Mutating a nanobody against Helicobacter pylori RelE

A lone tyrosine, set on a helix among leucines and valines, marked the site on the addiction module toxin RelE from Helicobacter pylori. The binder was a 120-residue nanobody. Every structure and binding verdict here came from computation, with no experiment behind it.

Target sequence: MLMIETSKKFDKDLKILVKNGFDLKLLYKVVENLAKEQPLAPKYKDHPLKGALKDFRECHLKPDLLLVYQIKKQENTLFLVRLGSHSELF

Starting nanobody: QVQLVESGGGMVQPGGSLRLSCAASGFISLLSVLSWVRRAPGKGPEWVSYIEILGGKTIYADSVKGRFTISRDNAKNTLYLQMNSLKPEDTALYYCARSQLFDPGVPNYWGQGTQVTVSS

Numbering runs sequentially along each chain, without an antibody scheme, and all mutations are in the binder.

The first design combined p.Leu30Phe, p.Gln100Phe and p.Asn108Leu. In CDR1, Leu30 had met target Asp11 and Lys15; in CDR3, Gln100 had hydrogen-bonded to the target Ile4 backbone and Asn108 had touched target Met3. With these in place, predicted engagement was far worse than for the starting nanobody. No reliable pose emerged. Added bulk may have crowded the interface.

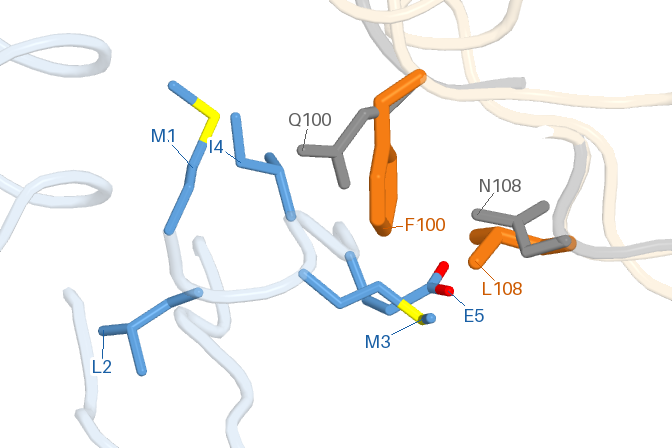
p.Gln100Phe and p.Asn108Leu laid onto the earlier pose near target Met3 and Ile4, with old side chains gray, new ones orange and target residues blue. The close-ups each come from a single predicted structure, whose polar contacts are dashed; the text counts only contacts that most of the models share.

Next came p.Ser29Pro, p.Phe102Leu and p.Gly105Phe. Ser29 had hydrogen-bonded to target Thr6, Phe102 had covered target Met1, Ile4, Tyr28, Val31 and Glu32, and Gly105 had no lasting partner. Set against the running best, this variant was a weaker predicted binder. Pro29 lost the hydrogen bond, Leu102 lost target Met1 and Tyr28, and Phe105 found nothing, so thinner contact was a plausible cause.

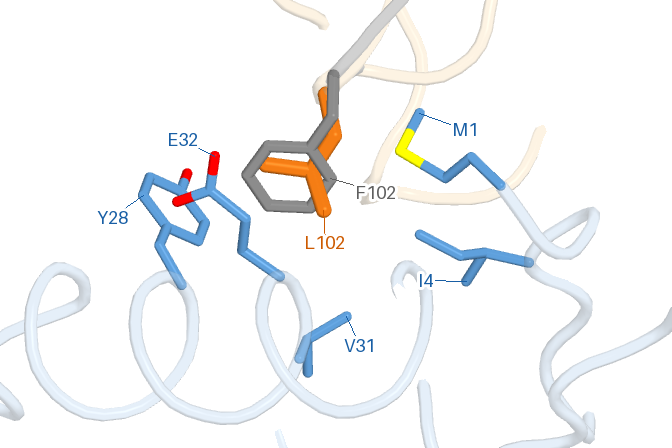
p.Phe102Leu near target Ile4, Tyr28 and Val31.

Another design paired p.Phe27Met with p.Leu54Asn. Phe27 in CDR1 had rested against target Ser7, Lys8 and Asp11, and Leu54 in CDR2 against target Leu14 and Leu24. The pair was flagged for a possible large loss of predicted affinity. The binder could not be placed reliably; a polar amide may have suited those leucines poorly.

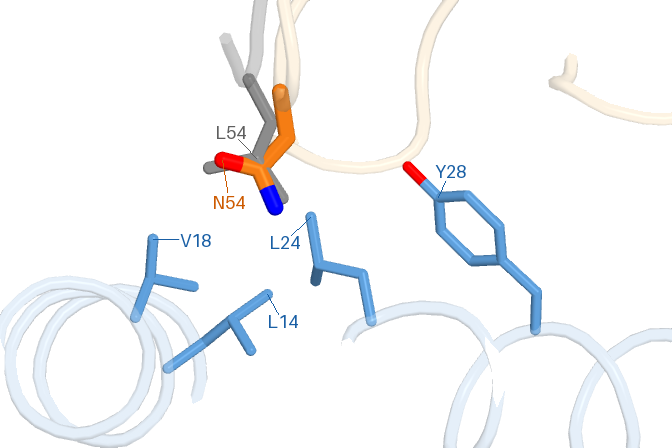
p.Leu54Asn near target Leu14, Val18 and Leu24.

On its own, p.Ser29His replaced the serine bonded to target Thr6. Applied to the running best, it favored predicted binding and was carried forward. His29 hydrogen-bonded to the target Ile4 backbone and lay along target Ile4, Glu5 and Thr6, although binder Leu31 left that threonine. The ring probably covered more of the strand than serine could.

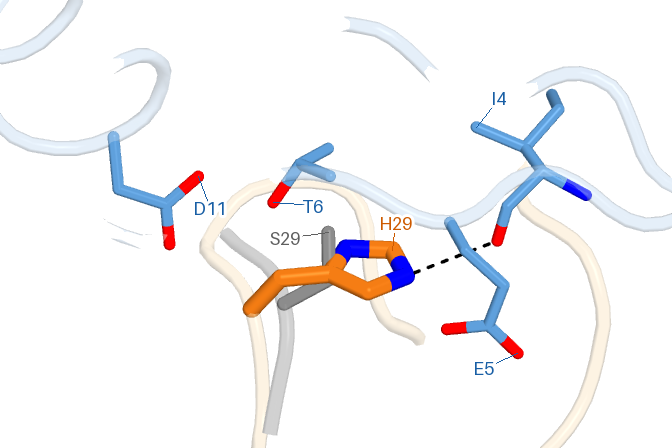
p.Ser29His near target Ile4, Glu5 and Thr6.

Then p.His29Met exchanged that strand-bound ring for a flexible thioether. Its binding was computed to be far weaker than that of the running best. The pose changed and Met29 had no stable partner, perhaps because its side chain could not supply the hydrogen bond.

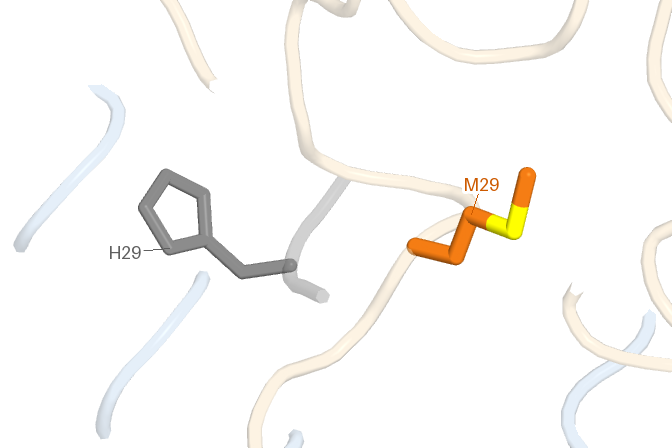
p.His29Met, with the old binder laid onto the new pose and no target residue close enough to draw.

The mutation p.Phe102Tyr added a hydroxyl to the ring lying between the target's N-terminus and its Tyr28 helix. With it in place, modelled engagement was far worse than for the running best. Tyr102 kept target Met1 and Ile4 but lost the helix, suggesting that this largely nonpolar patch accommodated the hydroxyl badly.

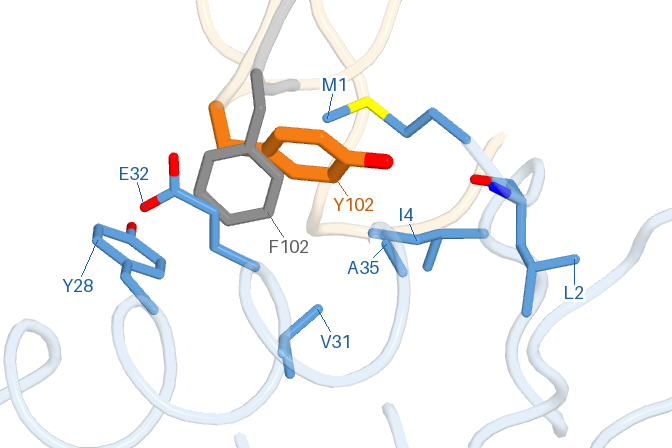
p.Phe102Tyr near target Met1, Ile4, Tyr28 and Val31.

The next design carried p.Leu31Gly, p.Leu54Phe and p.Arg98Lys. Leu31 had touched target Phe10 and Leu54 target Leu24, while Arg98 in CDR3 had bonded to the target Ile4 backbone and formed a salt bridge with target Glu5. Against the running best, it was a far weaker predicted binder. No dependable complex resulted. Stripping one hydrophobic side chain while enlarging another may have spoiled the fit.

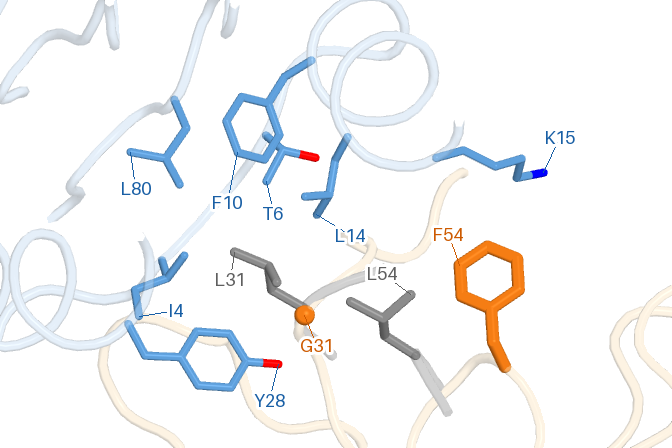
p.Leu54Phe and p.Leu31Gly laid onto the earlier pose near target Phe10 and Leu14.

After that came p.Gly55Leu, p.Leu101Ile and p.Phe102Leu. Gly55 in CDR2 had lacked a regular contact, Leu101 had leaned on target Tyr28, and Phe102 had spanned strand and helix. The set was flagged for a possible gain in predicted affinity and became the running best. Leu55 reached target Leu24, Ile101 kept target Tyr28, and Leu102 held target Tyr28, Val31 and Glu32. Binder Leu54 gained target Leu14 and Val18, while Arg98 lost its salt bridge. Broader hydrophobic contact through CDR2 probably helped, though no mutation was isolated.

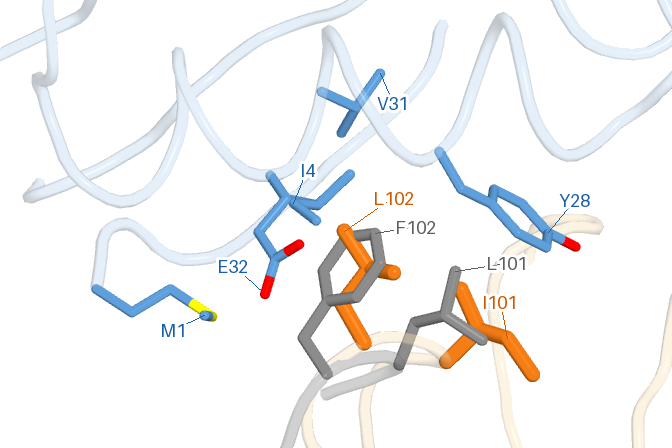
p.Phe102Leu and p.Leu101Ile near target Tyr28, Val31 and Glu32.

The pair p.Phe27Leu and p.Asn108Glu altered the ring beside target Ser7 and Lys8 and the amide beside target Met3. Applied to the running best, it strongly disfavored predicted binding. Leu27 only grazed target Thr6, whereas Glu108 kept its partner and binder Arg98 regained its salt bridge. Losing the ring seemed the likelier cause.

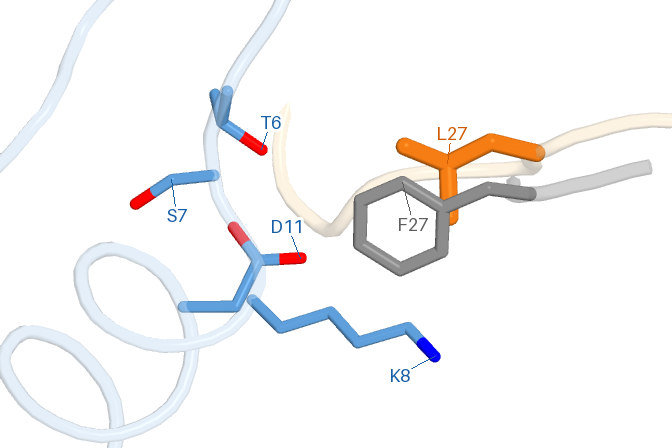
p.Phe27Leu near target Thr6, Ser7 and Lys8.

Next were p.Arg98Lys and p.Gln100Gly. Arg98 had only brushed target Ile4 and Glu5, while Gln100 had contacted target Met3 and bonded to the target Ile4 backbone. This variant's computed binding was on par with the running best, which stayed. Lys98 skimmed target Glu5 and Gly100 lost contact, but binder Leu31 gained target Phe10. The glutamine's bond appeared dispensable.

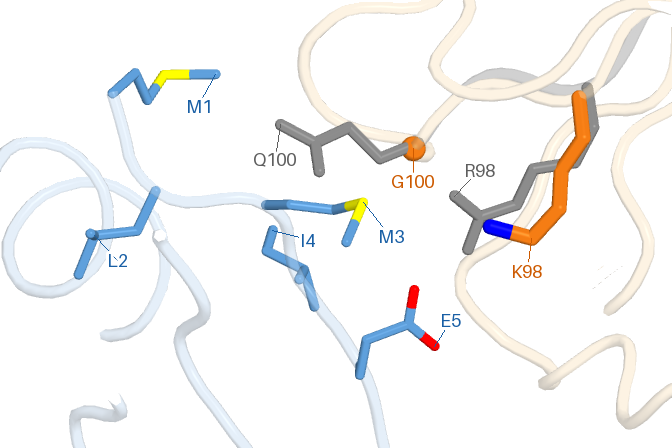
p.Gln100Gly and p.Arg98Lys near target Met3, Ile4 and Glu5.

A further design joined p.His29Arg, p.Ile101Met and p.Asn108Gln, at residues that had met the target's strand, Tyr28 and Met3 respectively. With these in place, predicted engagement fell far below the running best. No trustworthy pose remained to explain it, though arginine may have been too long to sit against the strand.

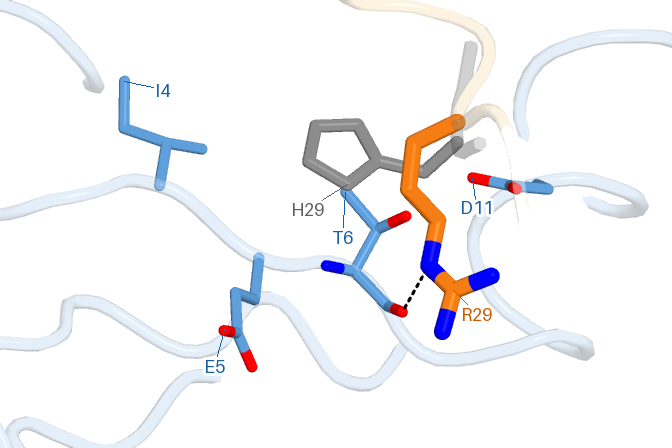
p.His29Arg near target Ile4, Glu5 and Thr6.

Then p.Gln100Ser shortened the glutamine lying on target Met3 and Ile4, and p.Gly105His replaced a glycine with no partner. Set against the running best, this variant was a stronger predicted binder, and both mutations were kept. Ser100 scarcely reached target Ile4 and His105 made no lasting contact. Elsewhere, binder His29, Leu31 and Arg98 regained target Ile4, Phe10 and the Glu5 salt bridge respectively, while Leu54 lost target Val18. The benefit was perhaps indirect, through a change in how the loops settled.

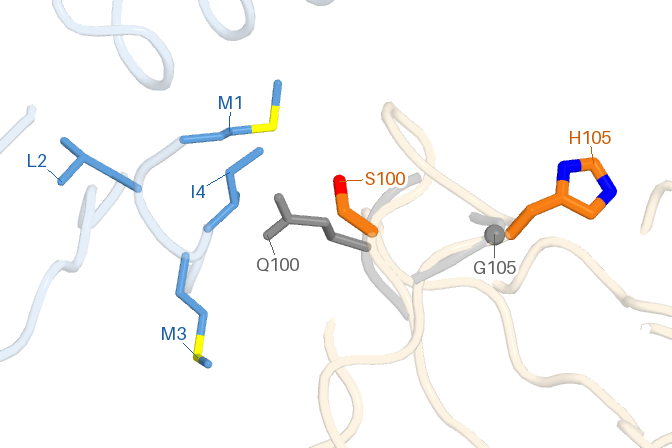
p.Gln100Ser and p.Gly105His near target Met3 and Ile4.

The following design combined p.Leu31Trp, p.Arg98Asp and p.Tyr109Arg. Leu31 had sat against target Thr6 and Phe10, Arg98 had paired with target Glu5, and Tyr109 had grazed target Met3 and Glu5. The flag was for a possible large drop in predicted affinity. No credible pose was found. Both tryptophan's bulk and an acid facing a glutamate were plausible causes.

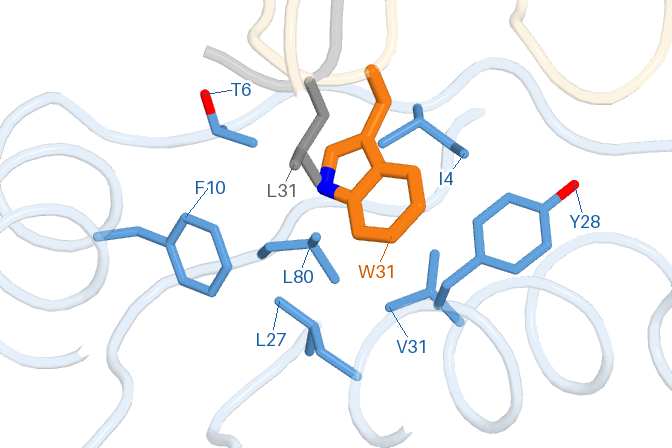
p.Leu31Trp near target Thr6, Phe10 and Leu80.

The mutation p.Ile53Val trimmed a CDR2 residue with no consistent target contact. Applied to the running best, it was neutral for predicted binding and was not kept. Valine made no contact either, which probably explained the indifference.

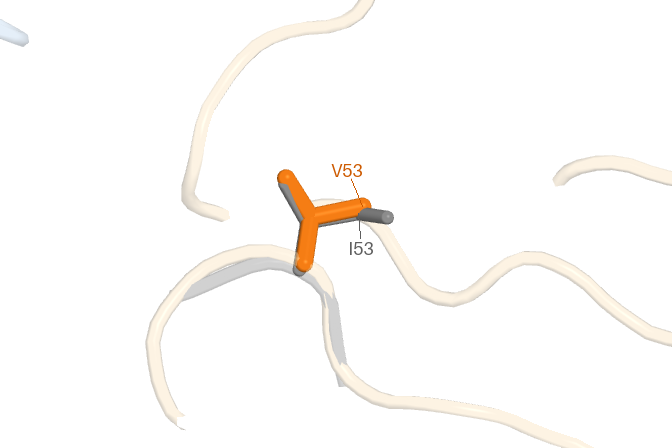
p.Ile53Val, with no target residue close enough to draw.

With p.Asn108Asp, the amide beside target Met3 became an acid. Binding was modelled as about level with the running best, which was retained. Asp108 still touched the methionine, binder Asp103 gained target Met1, and binder His29 lost a hydrogen bond to target Glu5. The similar shape apparently sufficed despite the charge.

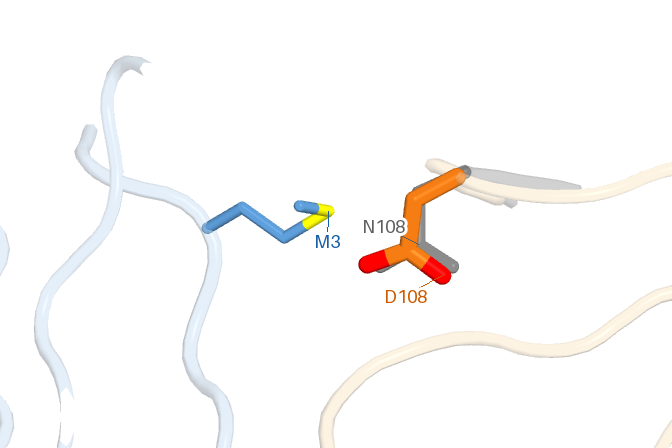
p.Asn108Asp near target Met3.

Next, p.His29Asn and p.Asn108Leu replaced the histidine bonded to target Ile4 and Glu5 and the asparagine on target Met3. With both in place, the target was predicted to be engaged worse than by the running best. Asn29 kept the hydrogen bonds but covered less of the strand, Leu108 ceded target Met3 to binder Tyr109, and binder Leu31 lost target Phe10. Close packing seemed to matter alongside hydrogen bonding, though either mutation could have been responsible.

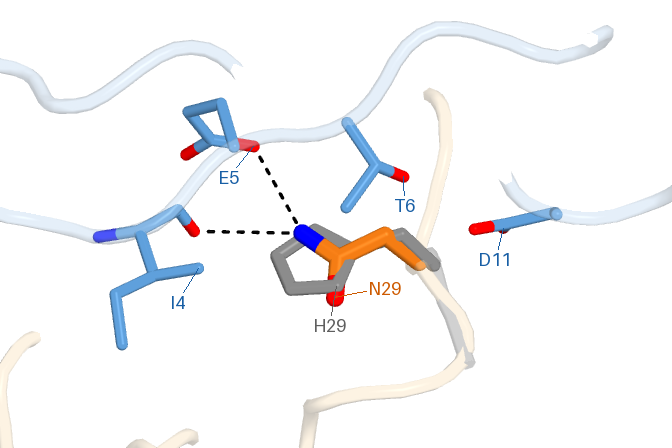
p.His29Asn near target Ile4, Glu5 and Thr6.

Alone, p.Leu31His put a polar ring where leucine had met target Thr6 and Phe10. Compared with the running best, this was a far weaker predicted binder. It had no reliable placement, suggesting that histidine's polarity or shape mismatched this mostly hydrophobic spot.

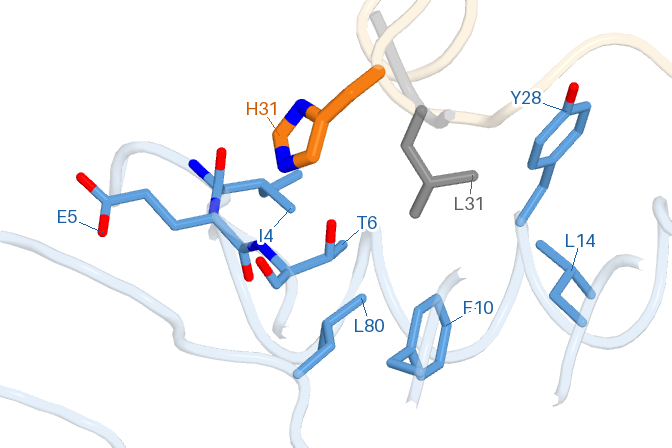
p.Leu31His near target Thr6, Phe10 and Leu14.

The reversion p.Leu102Phe replaced the leucine then touching target Ile4, Tyr28, Val31 and Glu32. It was flagged as possibly making no difference to predicted affinity, and leucine stayed. Phe102 added target Met1, while binder His29 lost its bond to target Glu5 and binder Leu31 left target Thr6. Either hydrophobic side chain seemed to fill the patch adequately.

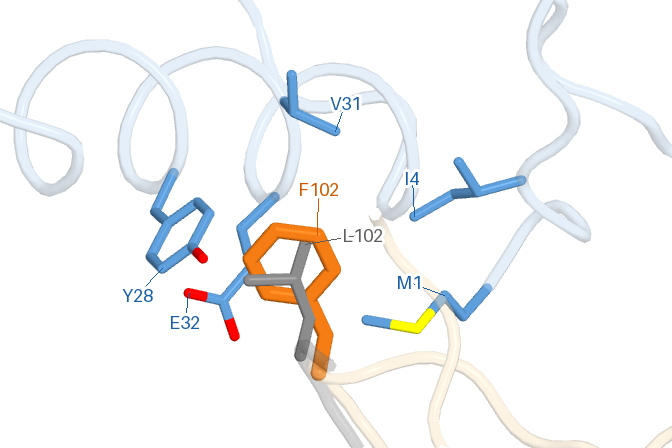
p.Leu102Phe near target Met1, Ile4 and Tyr28.

Then p.Leu31Tyr set a phenol in place of the leucine against target Thr6 and Phe10. Applied to the running best, it heavily disfavored predicted binding. No convincing complex formed, and the ring was probably too large or rigid for the space.

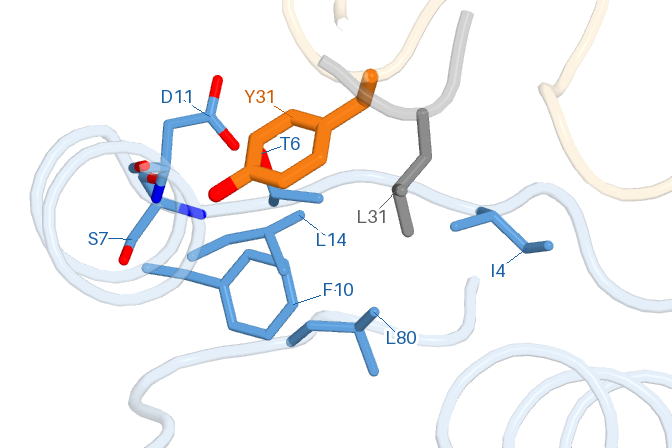
p.Leu31Tyr laid onto the earlier pose near target Thr6, Phe10 and Leu14.

The best design overall carried p.Ser29His, p.Gly55Leu, p.Gln100Ser, p.Leu101Ile, p.Phe102Leu and p.Gly105His. It was predicted to bind far better than the start, with a confidently modelled interface.

Final nanobody: QVQLVESGGGMVQPGGSLRLSCAASGFIHLLSVLSWVRRAPGKGPEWVSYIEILLGKTIYADSVKGRFTISRDNAKNTLYLQMNSLKPEDTALYYCARSSILDPHVPNYWGQGTQVTVSS

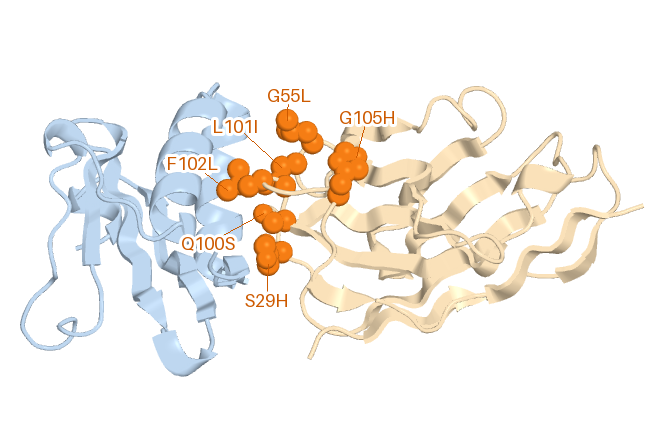
The whole final complex, with the target pale blue, the binder pale orange and side chains that differ from the start as orange spheres.

Along the target's N-terminal strand and the start of the next helix, the predictions favored binder His29 hydrogen-bonding to target Ile4 and Glu5, Phe27 over target Ser7 and Lys8, Leu30 by target Asp11 and Lys15, and a positive residue at binder position 98 facing target Glu5. On the hydrophobic face they favored aliphatic side chains: binder Leu31 on target Phe10, Leu54 and Leu55 around target Leu24, and Ile101 and Leu102 on target Tyr28, with phenylalanine equally acceptable at 102. Binder position 100 could be small, and 53 and 108 tolerated close analogues. The clearest things to avoid in the binder were histidine or tyrosine at 31, methionine at 29 and tyrosine at 102. Replacing binder Phe27, Leu30 or Leu54 also fared badly, though each was only tried alongside other mutations.